Engineer: The target is a ParB/RepB/Spo0J family partition protein.

Target sequence: MSEPVEIRLDRLLFPRPVPAGCDWAVIGLWVTHQRKTSSPVDPPIVVRPEGDYYRIVDGRHRTIAGHLAGRDAIAAIVEPNDE

Starting binder: SSKRELIRRLARLARQFMERLERNGQGRNRHEAFSRFMREFIRVLNRIIRGDDDAADDVDALAARFGLRA

Here is the predicted structure of the unmutated complex.
Amino acid sequence: MSEPVEIRLDRLLFPRPVPAGCDWAVIGLWVTHQRKTSSPVDPPIVVRPEGDYYRIVDGRHRTIAGHLAGRDAIAAIVEPNDE
Amino acid sequence: SSKRELIRRLARLARQFMERLERNGQGRNRHEAFSRFMREFIRVLNRIIRGDDDAADDVDALAARFGLRA
């Protein structure tokens, strides 16, 4: 089991094509939470390495909310590419 | 503009849009409007993160398209 690491938000890419719609209420709740605390998001998002960046596998709402809350980084689990 | 500055500008636009929807949006129309905005927000954000030369123009175009203050 990988330990979560803090990954810079400006290294995280959203997948293409963009998954079905974003939930307004979910994003709002995560913005409130991330503004009120400095704690890492729980559960951490899931990403995979992609060159100099990471691709988001799971956690797009938490990632969007991190940007809106003014965070610099987010807790993530890095999955290996292939295998 | 630097990558961080552009991201901050984009985040401000998103907050403005959400405030507008809170005041004026209702029900299904709110959901559809939010989804349309967020698709463009995500597209522009990816371009900023990748460092694409035209990303600042995309932020301006997004603001204009949705009637937001840049």

Analyst: All structures and binding outcomes here are computed predictions, not laboratory measurements.

Engineer: Binder helix 2 takes F to H at position 34 and S to N at position 35. F34 rests against target C22, W24 and I27, while S35 grazes G21 and C22. How would engagement change?

Analyst: It is predicted to weaken. H34 meets target D23 and W24 but loses C22 and I27, and N35 only skims G21. The patch may prefer a nonpolar ring.

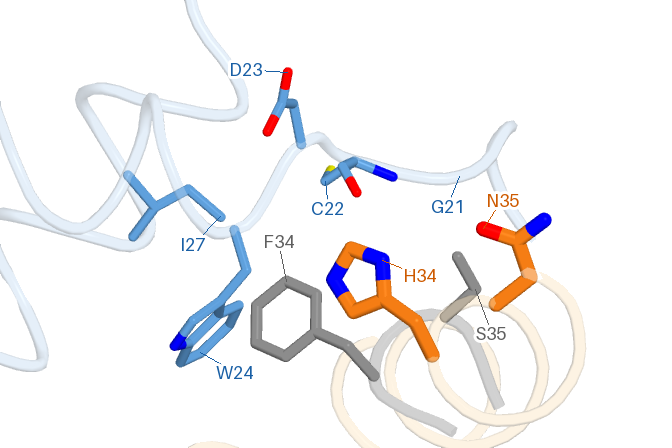
Positions 34 (F to H) and 35 (S to N), old side chains gray and new orange, with target C22, W24 and I27 in blue. Throughout, dashed lines are the polar contacts of just the one model drawn; the text counts only contacts that most of the models share.

Engineer: Take M to L at position 18, against target W24, and R to D at position 43, barely reaching target R16. Is predicted binding worse than the start's?

Analyst: No, it's comparable, so the start stays. L18 keeps its partner and D43 forms a salt bridge with target R16, perhaps offset by packing lost elsewhere.

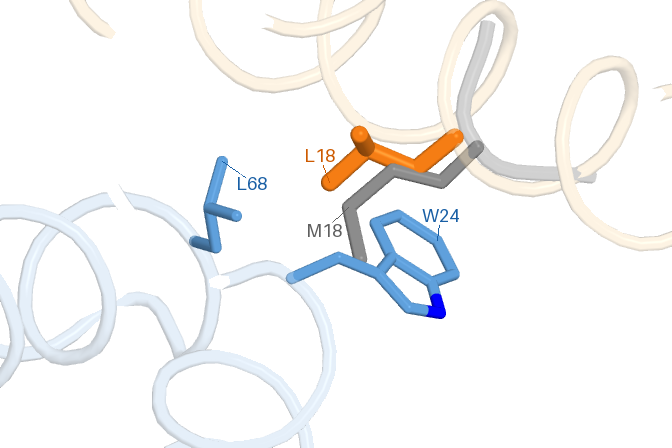
M to L at position 18, near target W24 and L68.

Engineer: Consider A to V at position 11, R to W at 15, L to S at 21 and R to E at 43. On the target, these sites respectively graze H67 and L68, hydrogen-bond to L68's backbone, touch W24 and skim R16. Should affinity rise or fall?

Analyst: It is expected to rise, and all four changes carry forward. V11 settles against target H67 and L68, while W15 keeps the hydrogen bond and covers target V31 and L68. S21 loses contact, and E43 pairs with target R16's charge. Extra nonpolar burial may help, though no change is isolated.

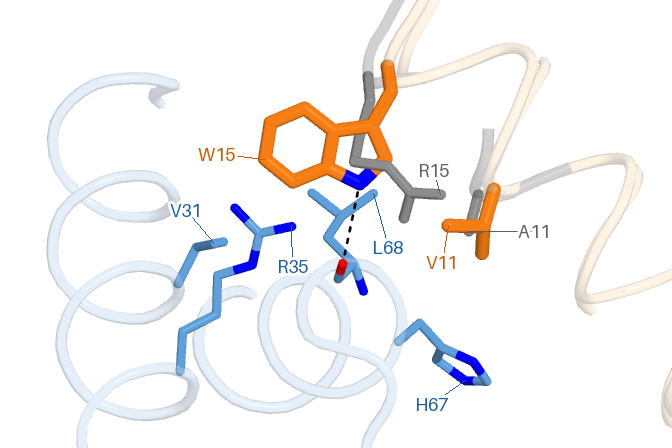
Positions 15 (R to W) and 11 (A to V), near target V31, H67 and L68.

Engineer: How would I to Y at position 42 and R to H at 50 affect engagement? I42 sits among target F14, V18 and I64, and R50 touches target L13.

Analyst: It weakens greatly in the prediction. Y42 adds target P19 and H50 keeps L13, so the contacts explain little. Tyrosine may be too bulky or polar there.

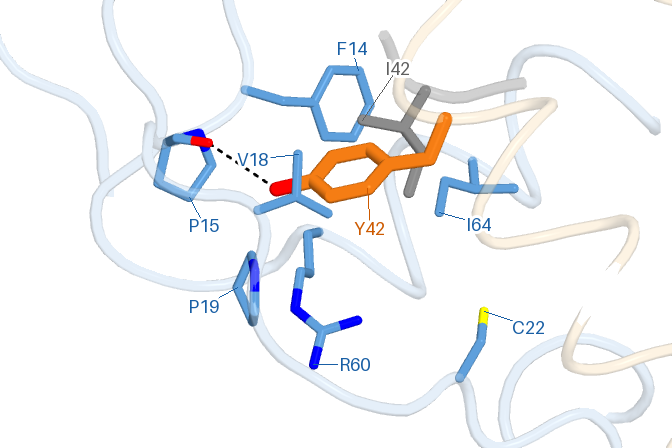
I to Y at position 42, near target F14, V18 and I64.

Engineer: Take W to R at position 15, E to R at 43, I to L at 49 and R to D at 50. The first two reverse earlier changes. I49 contacts target D10, R11, L13 and Y53, with R50 sharing L13. Is predicted binding worse than for the best design so far?

Analyst: Yes, far worse. The binder has no reliable placement, so contacts cannot say why.

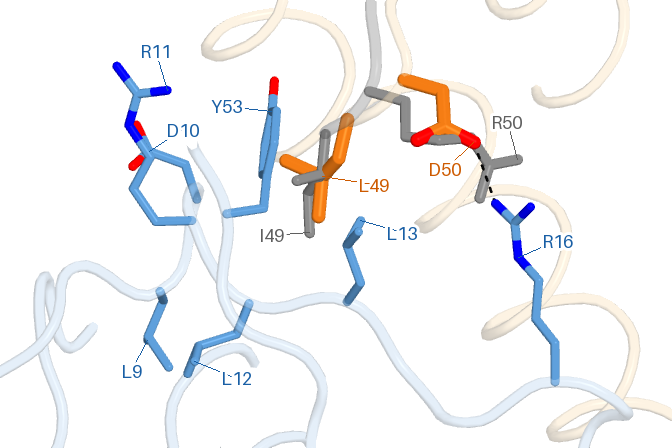
Positions 49 (I to L) and 50 (R to D), near target L13 and Y53.

Engineer: What affinity effect is expected from I to T at position 7 and N to Q at 46? I7 touches target H67. N46 lies against target L13 and F14, hydrogen-bonding to F14's backbone.

Analyst: A reduction is expected. Q46 keeps those contacts, but T7 barely reaches target H67, and binder K3 and V11 also lose contacts. Helix 1 may be loosening.

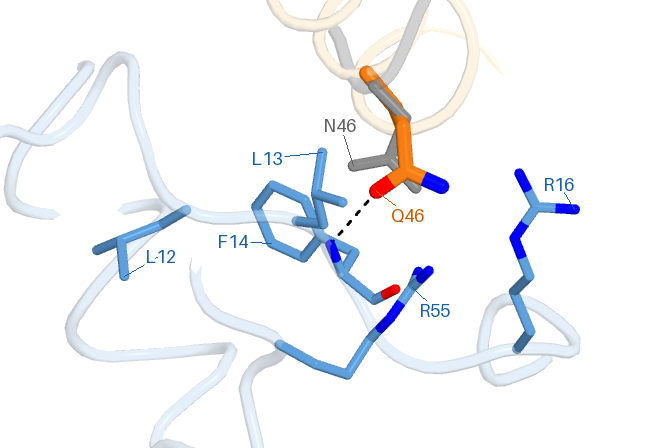
N to Q at position 46, near target L13 and F14.

Engineer: How would engagement respond to M to L at position 18 and R to L at 50? M18 touches target W24 and L68, and R50 meets target L13 near positively charged R16.

Analyst: It is predicted to strengthen, making this the best design so far. L18 keeps target W24, while L50 spans target L13 and Y53. Trading charge repulsion for nonpolar packing plausibly helps, though the changes come together.

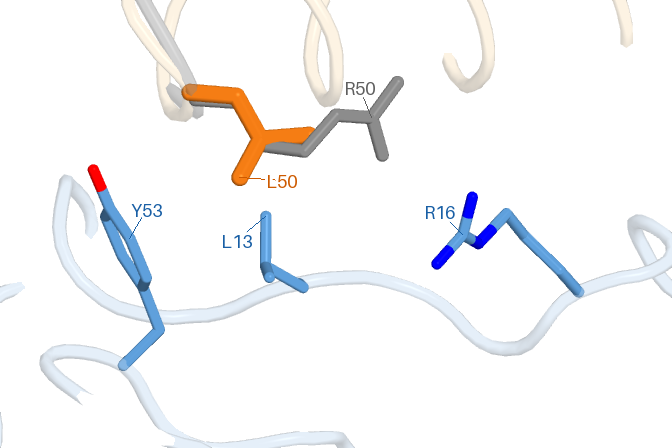
R to L at position 50, near target L13, R16 and Y53.

Engineer: W15 now contacts target W24, V31, R35 and L68, and I49 keeps its partners. Does W to R at position 15 with I to L at 49 worsen predicted binding?

Analyst: Yes, greatly. R15 holds only target L68 and brings a like charge near R35. L49 loses packing against target R11 and Y53, despite a backbone hydrogen bond to Y53. Both losses may matter.

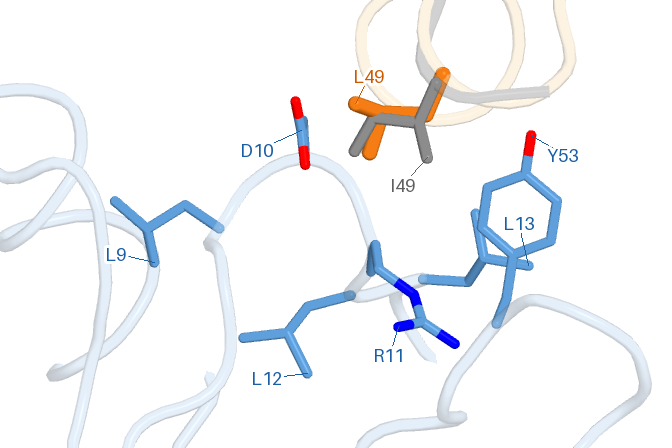
I to L at position 49, near target D10, L13 and Y53.

Engineer: Pair W to R at position 15 instead with A to R at 61, a helix 3 site without steady target contact. Is that affinity-enhancing or reducing?

Analyst: It is expected to be reducing. R61 makes no steady contact either, pointing to R15's lost packing and charge repulsion. The milder drop suggests L49 adds its own cost in the previous variant.

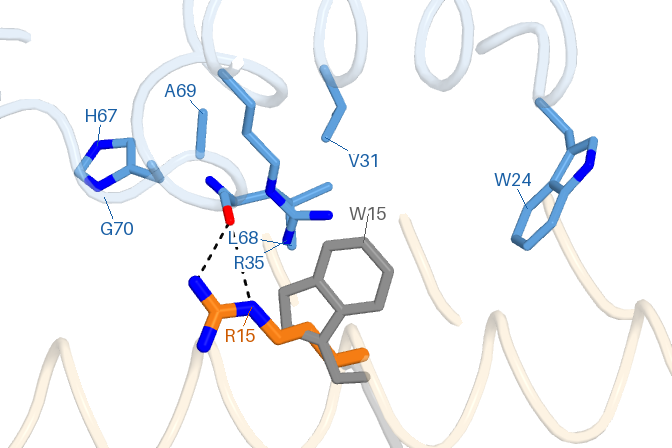
W to R at position 15, near target V31, R35 and L68.

Engineer: How would W to R at position 15 affect engagement alongside F to H at 34, on target C22, W24 and I27?

Analyst: Modelled engagement weakens. R15 again faces target R35, and H34 retains only target W24, adding a backbone hydrogen bond. New packing by binder F37 and M38 apparently cannot compensate.

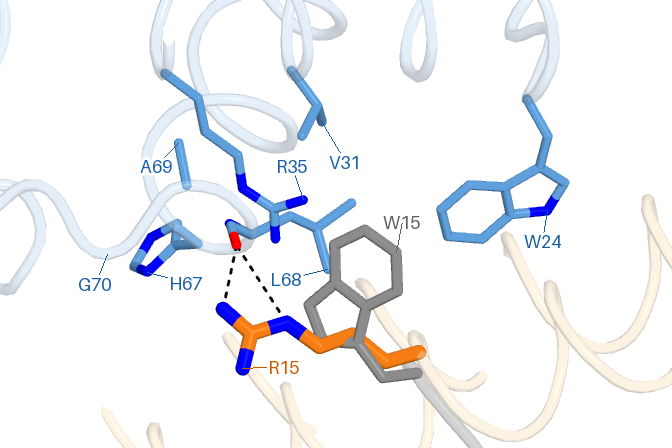
W to R at position 15, near target W24, R35 and L68.

Engineer: Consider R to K at position 4, I to S at 7, R to Q at 30 and L to F at 45. Neither arginine has a steady partner, I7 brushes target D10 and H67, and L45 meets target F14 and H67. Is predicted binding worse?

Analyst: Yes, much worse. F45 keeps the same partners, and the other new residues have none. The larger ring may crowd the site, but the contacts don't establish that.

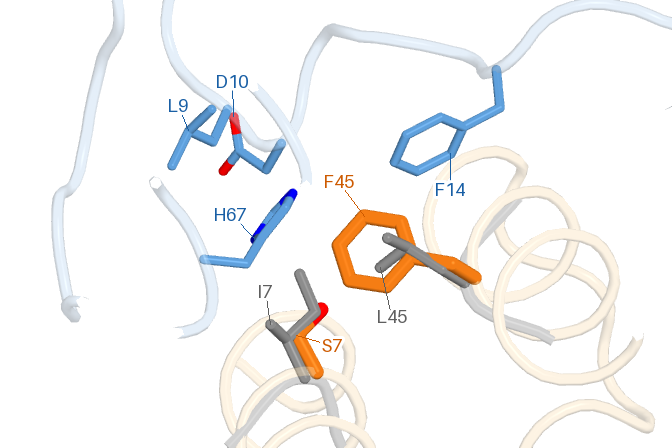
Positions 45 (L to F) and 7 (I to S), near target D10, F14 and H67.

Engineer: Take K to R at position 3, V to T at 11, A to G at 14 and F to E at 34. On the target, these respectively touch D10, cover H67 and L68, graze L68 and occupy the W24 patch. Should affinity rise or fall?

Analyst: It is expected to fall. R3 gains a salt bridge to target D10 but nears R8, T11 keeps its partners, and G14 makes only glancing contact. E34 loses target C22 and I27 and approaches negative D23, a likely penalty.

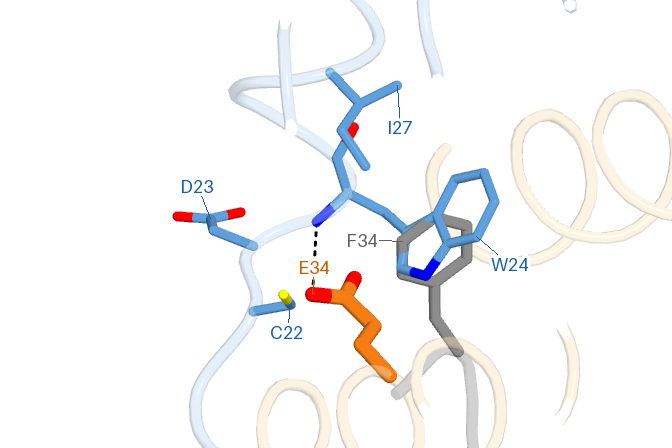
F to E at position 34, near target C22, D23, W24 and I27.

Engineer: What happens to engagement with I to K at position 7, A to F at 14, R to F at 39 and N to V at 46? I7 and A14 barely reach the target, R39 touches its V18, and N46 bonds to its F14 backbone.

Analyst: It is predicted to weaken sharply, with no dependable bound arrangement. Valine's side chain cannot supply that hydrogen bond, one possible cause among several.

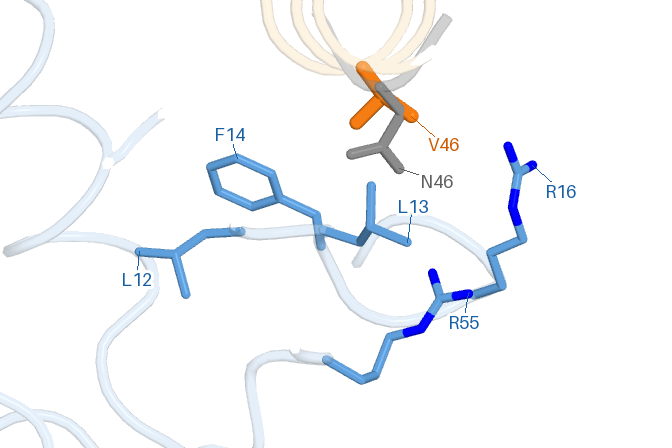
N to V at position 46, near target L13 and F14.

Engineer: Is predicted binding worse with A to G at position 14, beside target L68, and F to H at 34, on the target's W24 patch?

Analyst: Yes, worse. H34 again loses target C22 and I27. G14 only skims the surface, and glycine may also destabilize the helix.

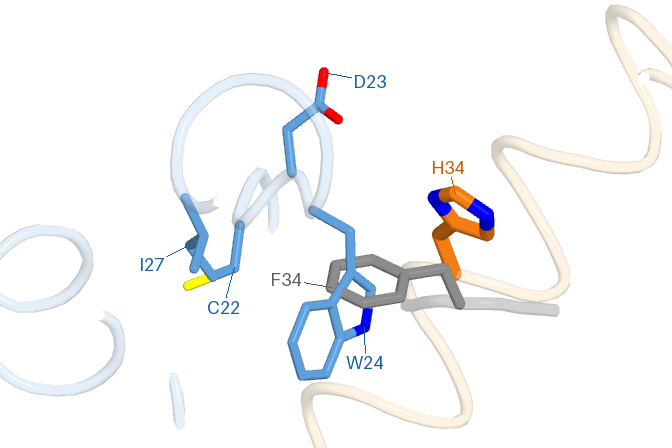
F to H at position 34, near target C22, W24 and I27.

Engineer: Consider A to L at position 14, S to G at 35, E to S at 43 and N to K at 46. A14 grazes target L68, E43 now touches target V18, and S35 and N46 bond to the target backbone at C22 and F14. Is this affinity-enhancing or reducing?

Analyst: It is expected to be strongly reducing, and the binder's placement is uncertain. Disrupting those hydrogen bonds could contribute.

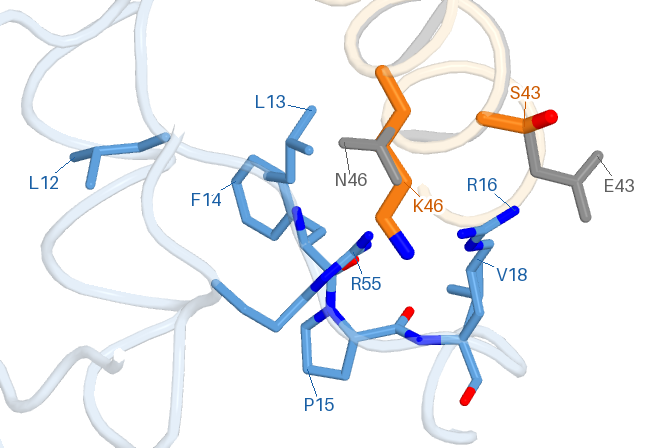
Positions 46 (N to K) and 43 (E to S), overlaid on the earlier design's pose near target F14, R16 and V18.

Engineer: How would V to T at position 11, I to F at 42, I to R at 49 and L to F at 50 alter engagement? V11 meets target H67 and L68, I42 the target's F14 patch, and the other two target L13 and Y53.

Analyst: Computed engagement is far weaker, with no trustworthy pose. Added bulk and charge may suit these largely nonpolar sites poorly.

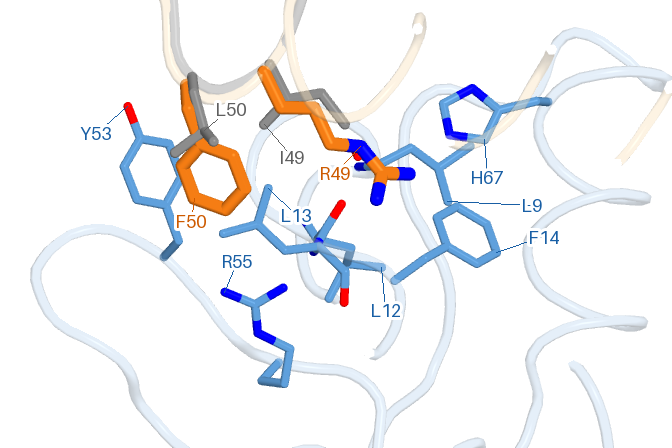
Positions 49 (I to R) and 50 (L to F), overlaid on the earlier design's pose near target L13 and Y53.

Engineer: Take R to W at position 4, L to K at 18, F to H at 34 and I to V at 49. R4 lacks steady contact, L18 and F34 share target W24, and I49 spans target D10, R11, L13 and Y53. Is predicted binding worse?

Analyst: Yes, worse. W4 gains target R8, L9, D10 and D72, while K18 and V49 keep their partners. H34 once more loses target C22 and I27, which may outweigh the gains.

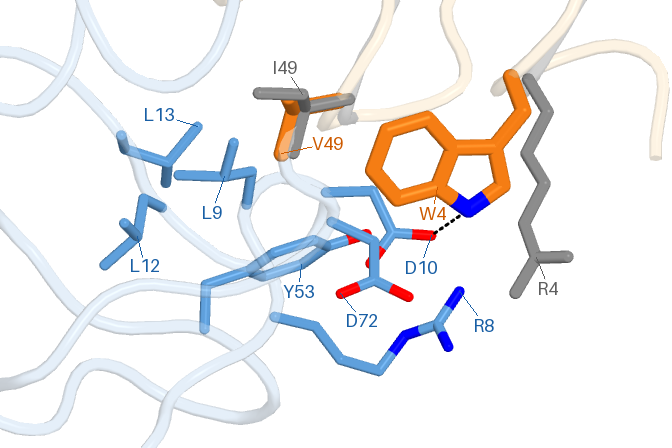
Positions 49 (I to V) and 4 (R to W), near target R8, D10, L13 and Y53.

Engineer: Which design is best overall?

Analyst: The predictions favor the one carrying V11, W15, L18, S21, E43 and L50: SSKRELIRRLVRLAWQFLERSERNGQGRNRHEAFSRFMREFIEVLNRIILGDDDAADDVDALAARFGLRA

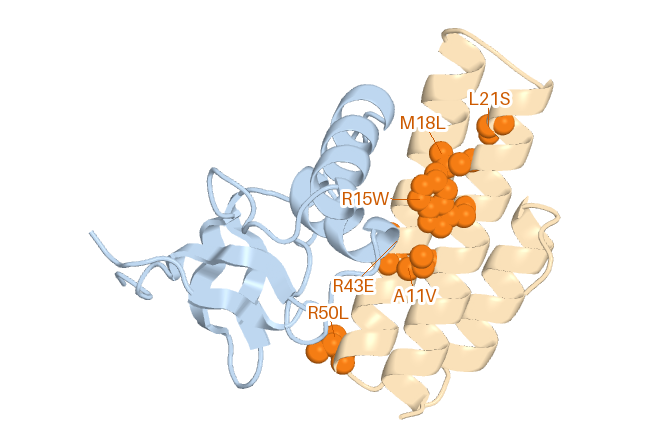
The final complex, target pale blue and binder pale orange, with side chains that differ from the start as orange spheres.

Engineer: What does this target want from a binder?

Analyst: The predictions favor broad nonpolar coverage from two helices. On helix 1, that means tryptophan at 15 over target V31 and L68, flanked by V11 and L18. On helix 2, it means phenylalanine at 34 against target C22, W24 and I27, and aliphatic I42, L45, I49 and L50 around target L13, F14 and Y53. The binder's small polar S35 and N46 supply hydrogen bonds to the target backbone.

They disfavor arginine at 15, histidine or glutamate at 34 and, more tentatively, aromatic rings at 42 or 45 and replacements for N46 or I49. Every variant combines changes, so each positional preference remains an inference.